# Substitutions at the interface of a minibinder and an Idiomarina N-acetyltransferase

The target was an N-acetyltransferase from Idiomarina. The site was a mostly helical surface on which exposed nonpolar side chains lay among charged and polar ones.

Target sequence: MSSDTPSRDRVYQVSSNRESASHKLRYVEGSAPDTDECRLCVGSLPQANKSDPLVTVQIAASEDIARLAFFEKQLYDKDAYSSLFFYQALRQWPSGFLTIKSDGKVAGYSLVVPLDGRRATLMSLLVGKSFQGQGLGRVLLEQAINAGQAEEWQELELSVSPDNAPAIKLYKRAGFQSVNTVKDYLGPGEDRLIMRRTL

Starting minibinder, 77 residues: SLEEILARLRQLIKEIRAFLEFLEEIIEIYLRQKANGIEEDEENGKTITKEAIIDSIKTQLAYFRARLEEILEDARQ

Here is the predicted structure of the unmutated complex.
């Protein structure tokens, strides 16, 4: 059941609503089984040559934004960031806007933006549905942390649904710690767990 | 400068070409879904819908047009 109040503030899209937050982050780590077959559950297709795909992470290119916006829309629908938002984000925060590619295909993105003079926030981390189950979210998160360190931020913050155990587990493995829970952070019934990591 | 205008045009062309390649990909997937009798499932997001393709086209065309007009306006200076 969706919230009575639409997700209204913080257009940065840390999560859309309680189902969407679980959906988005669960795919990254908790829904990625160890077997090749389960690693491809979204596609349910084993790879012909069995070699791991080439995975690269780089600063986003403006020519990839349409794909990212499409992935975003598939996952978040009315709460999705627009192409315009992504073009603006690339202009404002290029060093925090990363894409991940699997065998040369854009598969997802992360967006780390300034929160204040010392801290940055992981505003969004997304892997497209057809690319889920390959551990790409973990790789993106590690690279987002590395980028935040290179920018000399002192701390990285995020918010996550308290009900999203797979995402919380992923963040804890990456060194994030729970700080507090904010009731109705994104509107009524939209509680968020705030997590932080020293950089 | 003329070099800045040309660089912006080259970048816009790259973005348009990448979008056209992406459109070919998602349209092919959509048509394959339809040929295989797979119904659109917006809630799950595993299928590509006609609405999603149309929305992507409308959004990107508006952006490309606005970007081109900005470049042309700056070139008149």
């Amino acid at each position: 059941m969706s919230s009575d109040t639409p997700s209204r503030d913080r257009v940065y899209q840390v999560s859309s609503n309680r189902e969407s937050a679980s959906h988005k982050l669960r795919y990254v780590e908790g829904s990625a089984p160890d077997t090749d077959e389960c690693r491809l559950c979204v596609g349910s297709l084993p790879q012909a040559n069995k070699s791991d795909p080439l995975v690269t992470v780089q600063i986003a290119a403006s020519e990839d934004i349409a794909r990212l916006a499409f992935f975003e829309k598939q996952l978040y629908d009315k709460d999705a960031y627009s192409s315009l938002f992504f073009y603006q984000a690339l202009r404002q925060w290029p060093s925090g806007f990363l894409t991940i590619k699997s065998d040369g295909k854009v598969a997802g993105y992360s967006l780390v933006v300034p929160l204040d003079g010392r801290r940055a926030t992981l505003m969004s981390l997304l892997v497209g549905k057809s690319f889920q189950g390959q551990g790409l979210g973990r790789v993106l998160l590690e690279q987002a942390i590395n980028a935040g360190q290179a920018e000399e931020w002192q701390e990285l913050e995020l918010s996550v649904s308290p009900d999203n155990a797979p995402a919380i587990k992923l963040y804890k493995r990456a060194g994030f710690q729970s700080v507090n829970t904010v009731k109705d952070y994104l509107g009524p019934g939209e509680d968020r767990l705030i997590m932080r990591r020293t950089l | 400068s003329l070099e800045e205008i040309l660089a912006r045009l080259r970048q816009l062309i790259k973005e348009i070409r990448a979008f056209l390649e992406f459109l070919e990909e998602i349209i092919e997937i959509y048509l394959r879904q339809k040929a295989n009798g797979i119904e659109e499932d917006e809630e799950n997001g595993k299928t590509i819908t006609k609405e999603a393709i149309i929305d992507s086209i409308k959004t990107q065309l508006a952006y490309f047009r606005a970007r081109l007009e900005e470049i042309l306006e700056d070139a008149r200076q």

Every statement about binding here was inferred from computed structures, and nothing was measured.

In the starting model, binder helix 1 ran along target Ser62, Glu63, Ala66, Arg67 and Phe70. A binder loop reached target Lys129, and helix 2 extended from target Phe70 to Ser83 and Tyr87. Each mutant was made from and compared with the reference, meaning the best design up to that point.

## Helix contacts around target Phe70 and Tyr87

The first mutant, Phe22Arg, replaced a helix 1 ring that rested against target Arg67 and Phe70. Predicted affinity decreased sharply, and the starting design remained the reference. No reliable bound arrangement emerged. The substitution probably removed useful nonpolar contact while placing a positive charge beside that of target Arg67.

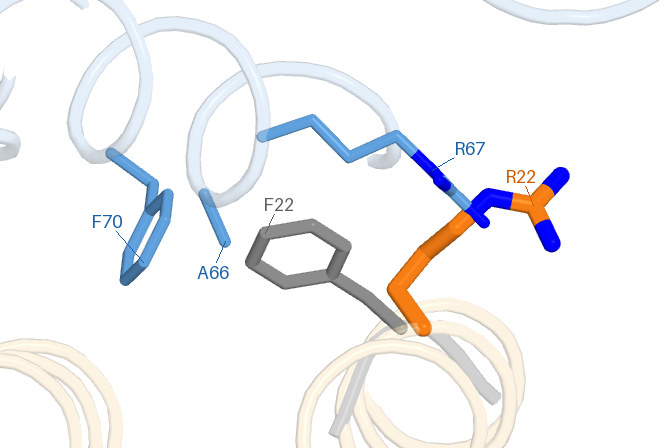
Phe22Arg overlaid on the reference pose, with the old side chain in gray, the new one in orange, and target Ala66, Arg67 and Phe70 in blue. Dashes in these pictures mark polar contacts in a single prediction; the text goes by what most predictions agree on, which may be fewer bonds.

Ser56Phe/Tyr63Ile altered helix 2, where binder Ser56 grazed target Phe70 and binder Tyr63 lay against target Tyr87. Predicted affinity increased greatly, and this mutant became the reference. In a shifted pose, Phe56 covered target Ala66 and Phe70, while Ile63 met target Ser83 and Tyr87. Binder Glu15 and Arg67 also gained contact with Tyr87, although some interactions were lost, including the salt bridge from binder Lys14 to target Glu63. Burial of nonpolar surface by the new ring was a plausible cause, but this mutant alone could not separate the two substitutions.

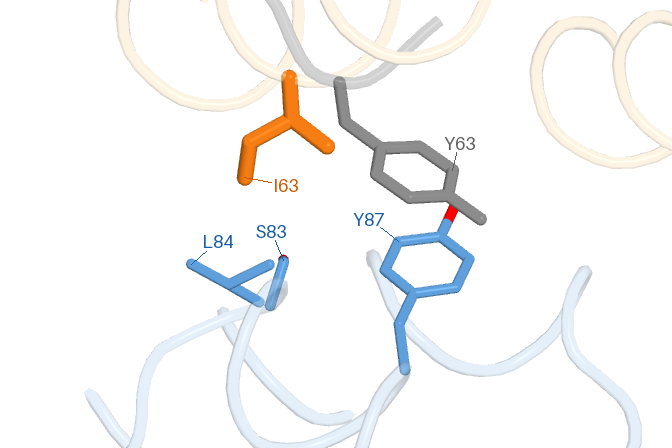
Tyr63Ile with target Ser83, Leu84 and Tyr87.

## The binder loop and nearby helix positions

Lys46Leu changed a loop residue that had only marginal contact with target Lys129. The substitution was predicted to be deleterious and was not kept. Leucine lay against target Lys129 and Ser130, so the contacts, which had grown closer, did not explain the result.

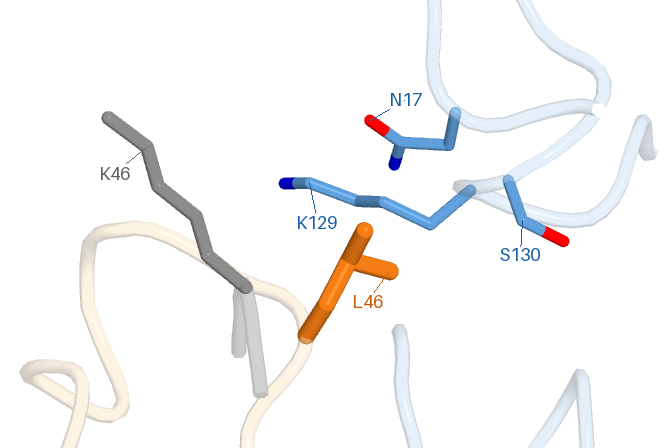
Lys46Leu with target Asn17, Lys129 and Ser130.

In the reference, binder Phe22 was seated against target Arg67, Phe70 and Phe71, and binder Thr47 brushed target Gln74. Replacing both in Phe22Gly/Thr47Val caused a large decrease in predicted affinity, and the reference stood. The binder could not be placed with confidence. Glycine has no side chain to fill the space left by the ring, though the loop substitution may also have contributed.

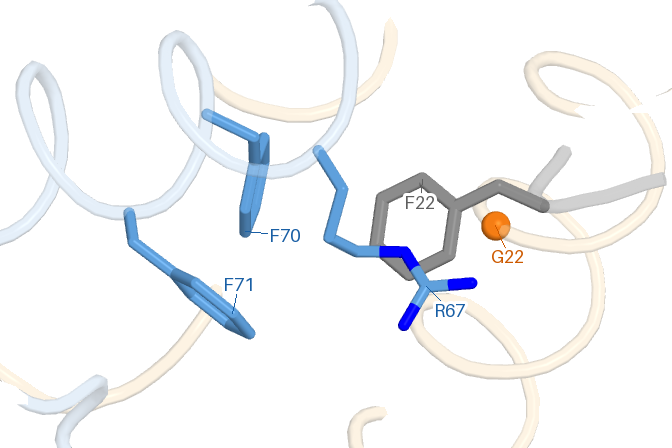
Phe22Gly with target Arg67, Phe70 and Phe71.

Thr47Leu changed only the loop threonine at the edge of target Gln74. It was predicted to be strongly deleterious and was discarded. Leucine made similarly faint contact with Gln74, but the binder moved and its Ile48 came away from target Phe70. Threonine may have supported a loop shape that positioned its neighbor, a further reason not to blame the preceding result on Gly22 alone.

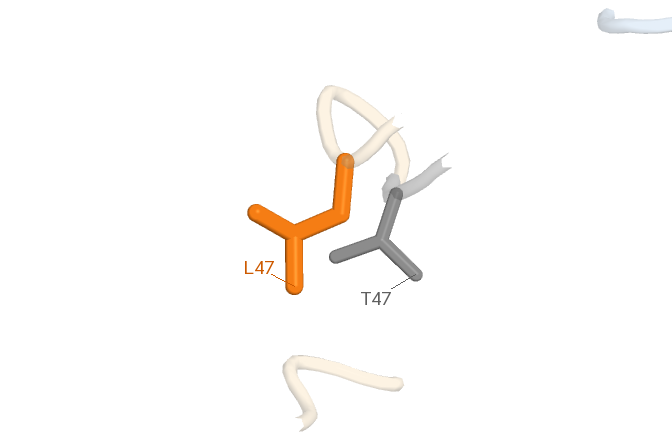
Thr47Leu, with no target residue near enough to be drawn.

Ala52Asp introduced a charge in helix 2, where alanine had lightly touched target Phe70 and Gln74. Predicted affinity was essentially unchanged, and the reference kept alanine. Aspartate only skimmed Phe70, suggesting that the position was exposed enough for a carboxylate to stay in water.

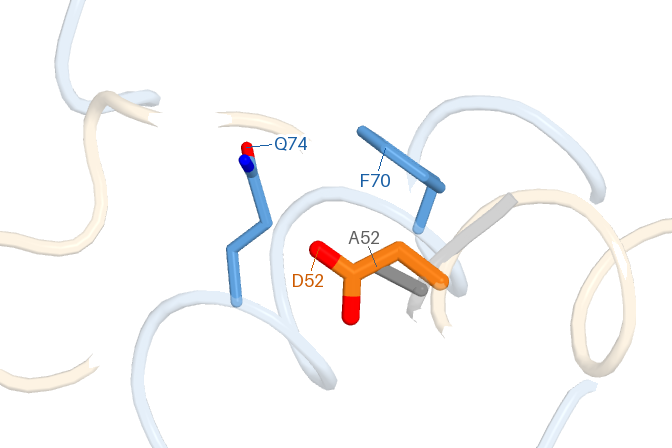
Ala52Asp with target Phe70 and Gln74.

## Helix 1 and the loop near target Lys129

Glu15Leu/Phe19Ser replaced two helix 1 residues. Glu15 had lain against target Ser62, Glu63 and Tyr87, hydrogen bonding to the serine and tyrosine, while Phe19 had covered target Ala66. Predicted affinity fell steeply, and neither substitution was retained. Leu15 still contacted Ser62 and Glu63 but could not form the hydrogen bonds, and Ser19 scarcely reached Ala66. Binder Gln11 and Gln60 lost hydrogen bonds too, although the salt bridge from binder Lys14 returned. The loss of polar pairing, of nonpolar cover, or of both could have been responsible.

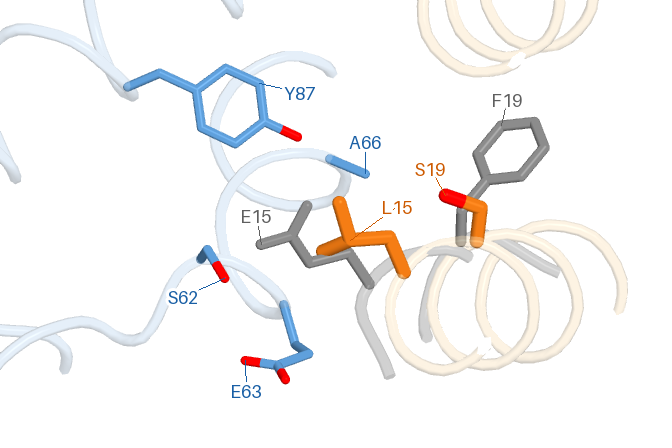
Glu15Leu/Phe19Ser with target Ser62, Glu63, Ala66 and Tyr87.

Phe22Asp/Gly45Tyr exchanged the ring lying on target Arg67, Phe70 and Phe71, together with a loop glycine whose backbone hydrogen bonded to target Lys129. The pair was predicted to be highly deleterious, leaving the reference in place. In an altered pose, Asp22 formed a salt bridge with target Arg67 but engaged neither phenylalanine. Tyr45 lacked the backbone bond and only grazed target Gln74 and Lys129. The new charge pair apparently could not offset these combined losses.

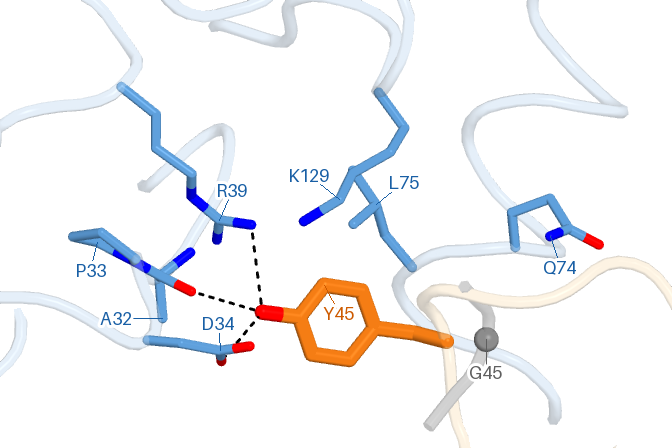
Gly45Tyr with nearby target residues, including Gln74, Leu75 and Lys129.

Binder Asn44 also made a backbone hydrogen bond to target Lys129. Its substitution in Asn44Asp was predicted to be neutral and was not carried forward. Aspartate kept only slight contact with the lysine. The bond may have contributed little, or attraction between the opposite charges may have compensated for it.

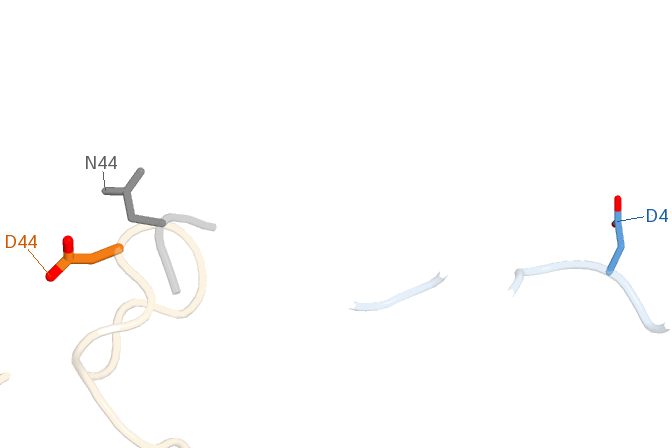
Asn44Asp with target Asp4.

Phe22Val put a small, branched, nonpolar side chain in place of the ring that contacted target Arg67, Phe70 and Phe71. Predicted affinity decreased, so phenylalanine stayed. Valine reached target Ala66, Arg67 and Phe70 but not Phe71. The binder also shifted, separating its Phe56 from target Phe70 and bringing its Lys46 near the like charge of target Lys129. Valine seemed to suit the chemistry of this patch while being too small to hold the original arrangement.

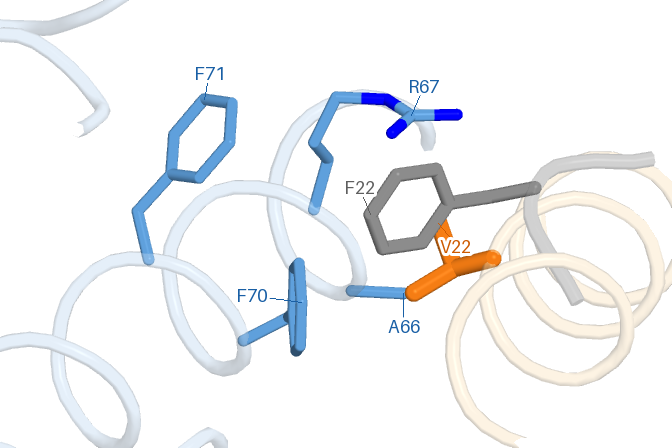
Phe22Val with target Ala66, Arg67, Phe70 and Phe71.

Gly45Arg added a long, charged side chain where the binder backbone bonded to target Lys129. There was no appreciable change in predicted affinity, and the reference was retained. Arginine preserved that bond, formed a salt bridge with target Asp77 and hydrogen bonded to the backbone of target Gln74. These additions may have only repaid the cost of displacing water and immobilizing a flexible side chain.

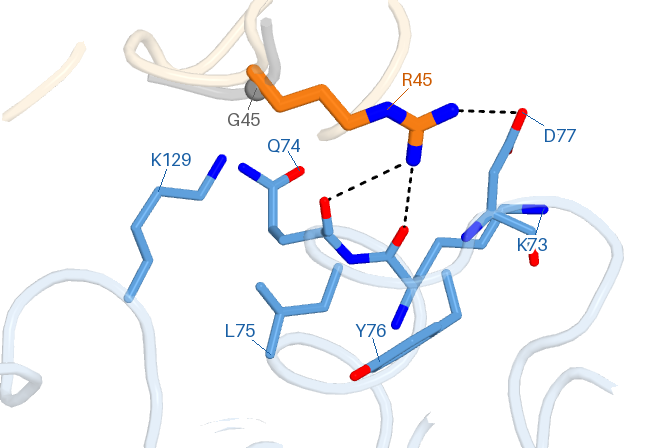
Gly45Arg with target Gln74, Asp77 and Lys129 among the residues drawn, and the reference overlaid on the mutant pose.

## Helix 2 and the neighboring aromatic contacts

Ala52Pro/Phe56Leu replaced an alanine at the fringe of target Phe70 and Gln74 and the ring covering target Ala66 and Phe70. The combination lowered predicted affinity and was set aside. Pro52 rested on Phe70, Leu56 kept both partners of the ring, and binder Lys14 and Asp55 formed salt bridges with target Glu63 and Lys73, respectively. However, binder Glu15 and Arg67 no longer fitted closely against target Tyr87. Leucine may have filled the site less well, or proline may have disturbed the helix.

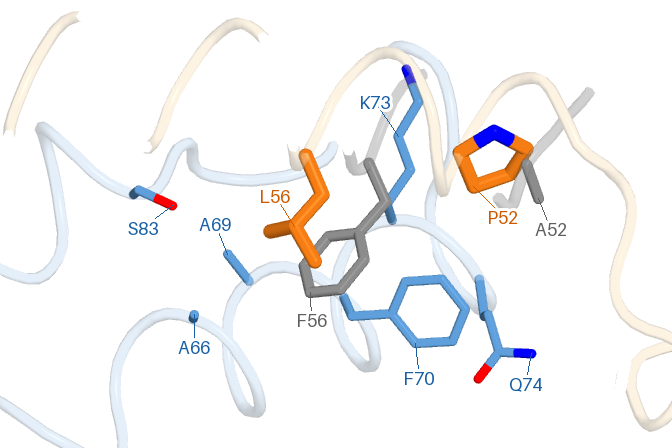
Ala52Pro/Phe56Leu with nearby target residues, including Ala66, Phe70, Lys73 and Gln74.

Phe22Trp/Phe64Asp enlarged the ring facing target Arg67, Phe70 and Phe71 and put a charge at a helix 2 position that hardly reached target Tyr87. A large drop in predicted affinity followed, and the reference was unchanged. The model gave no dependable pose from which to read contacts. Tryptophan may have been too bulky, or aspartate may have disrupted the binder's own packing.

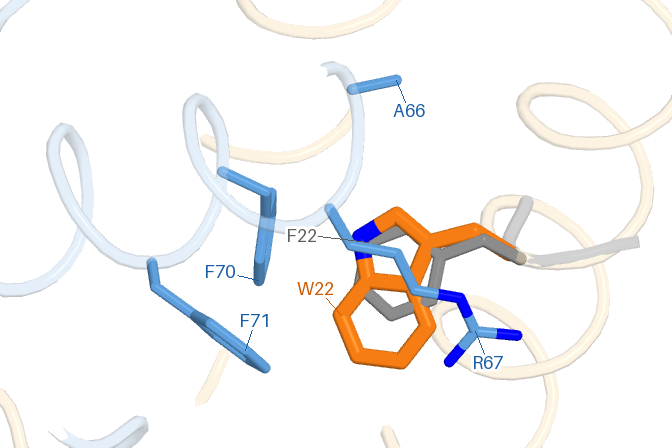
Phe22Trp with target Ala66, Arg67, Phe70 and Phe71.

Ile63Tyr restored the starting residue where isoleucine had contacted target Ser83 and Tyr87. The reversion was predicted to be beneficial, and the mutant became the reference. Tyrosine kept both partners and also reached target Leu84. Elsewhere, binder Lys14 settled against target Glu63, while binder Glu15 lost contact with Glu63 and Tyr87. Broader coverage by the aromatic ring probably outweighed those losses.

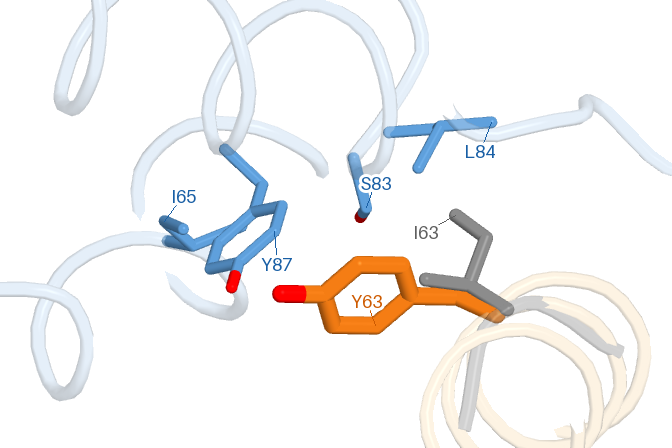
Ile63Tyr with target Ile65, Ser83, Leu84 and Tyr87, and the reference overlaid on the mutant pose.

Arg67Gln shortened the binder's own Arg67, which lay against target Tyr87, and removed its charge. Predicted affinity decreased greatly, and arginine was kept. Glutamine left Tyr87 and just brushed target Arg91. The pose shifted, and although binder Gln60 gained a hydrogen bond to Tyr87, binder Tyr63 parted from target Ser83 and binder Lys14 from target Glu63. The long arginine side chain may have steadied this end of the interface by lying along the tyrosine ring.

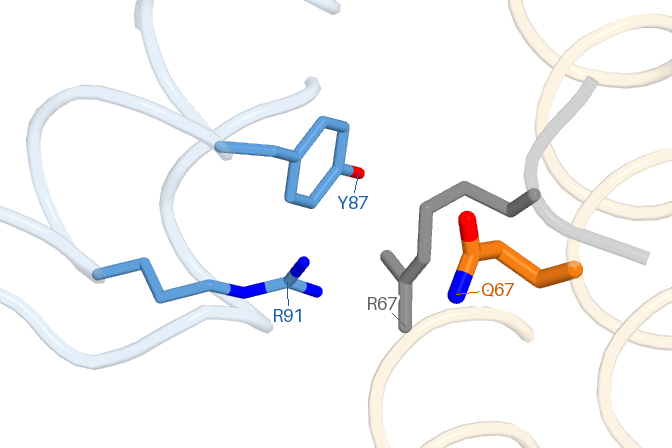
Binder Arg67Gln with target Tyr87 and Arg91.

## The interface as a whole

The best design was the reference produced by Ile63Tyr. It differed from the start only by Ser56Phe, so the large overall increase in predicted affinity could be assigned to that substitution. Its interface was modelled with confidence.

Final sequence: SLEEILARLRQLIKEIRAFLEFLEEIIEIYLRQKANGIEEDEENGKTITKEAIIDFIKTQLAYFRARLEEILEDARQ

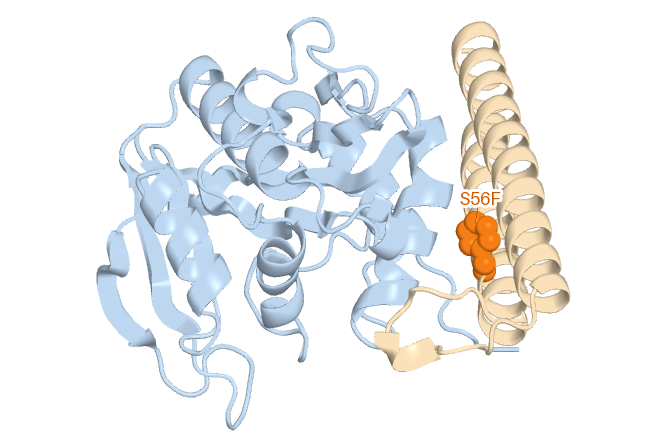
The final complex, with the target in pale blue, the binder in pale orange and the Ser56Phe side chain as orange spheres.

The predictions favored a binder that covered target Ala66 and Phe70 with large nonpolar side chains, chiefly Phe22 and Phe56, accompanied by Phe19, Ile26 and Ile48. At the patch formed by target Ser83, Leu84 and Tyr87, they preferred tyrosine to isoleucine at binder position 63 and arginine to glutamine at position 67. Polar contacts from binder Gln11, Glu15, Glu25 and Gln60 bordered these patches, although their individual contributions were not isolated.

The predictions disfavored a positive charge or a smaller side chain at binder position 22, leucine at loop positions 46 and 47, and the joint loss of Glu15 and Phe19. No mutant lacking Phe22 matched its reference. Charged residues were tolerated at binder positions 44, 45 and 52 but brought no predicted gain, which came instead from aromatic rings fitted against the target's exposed nonpolar surface.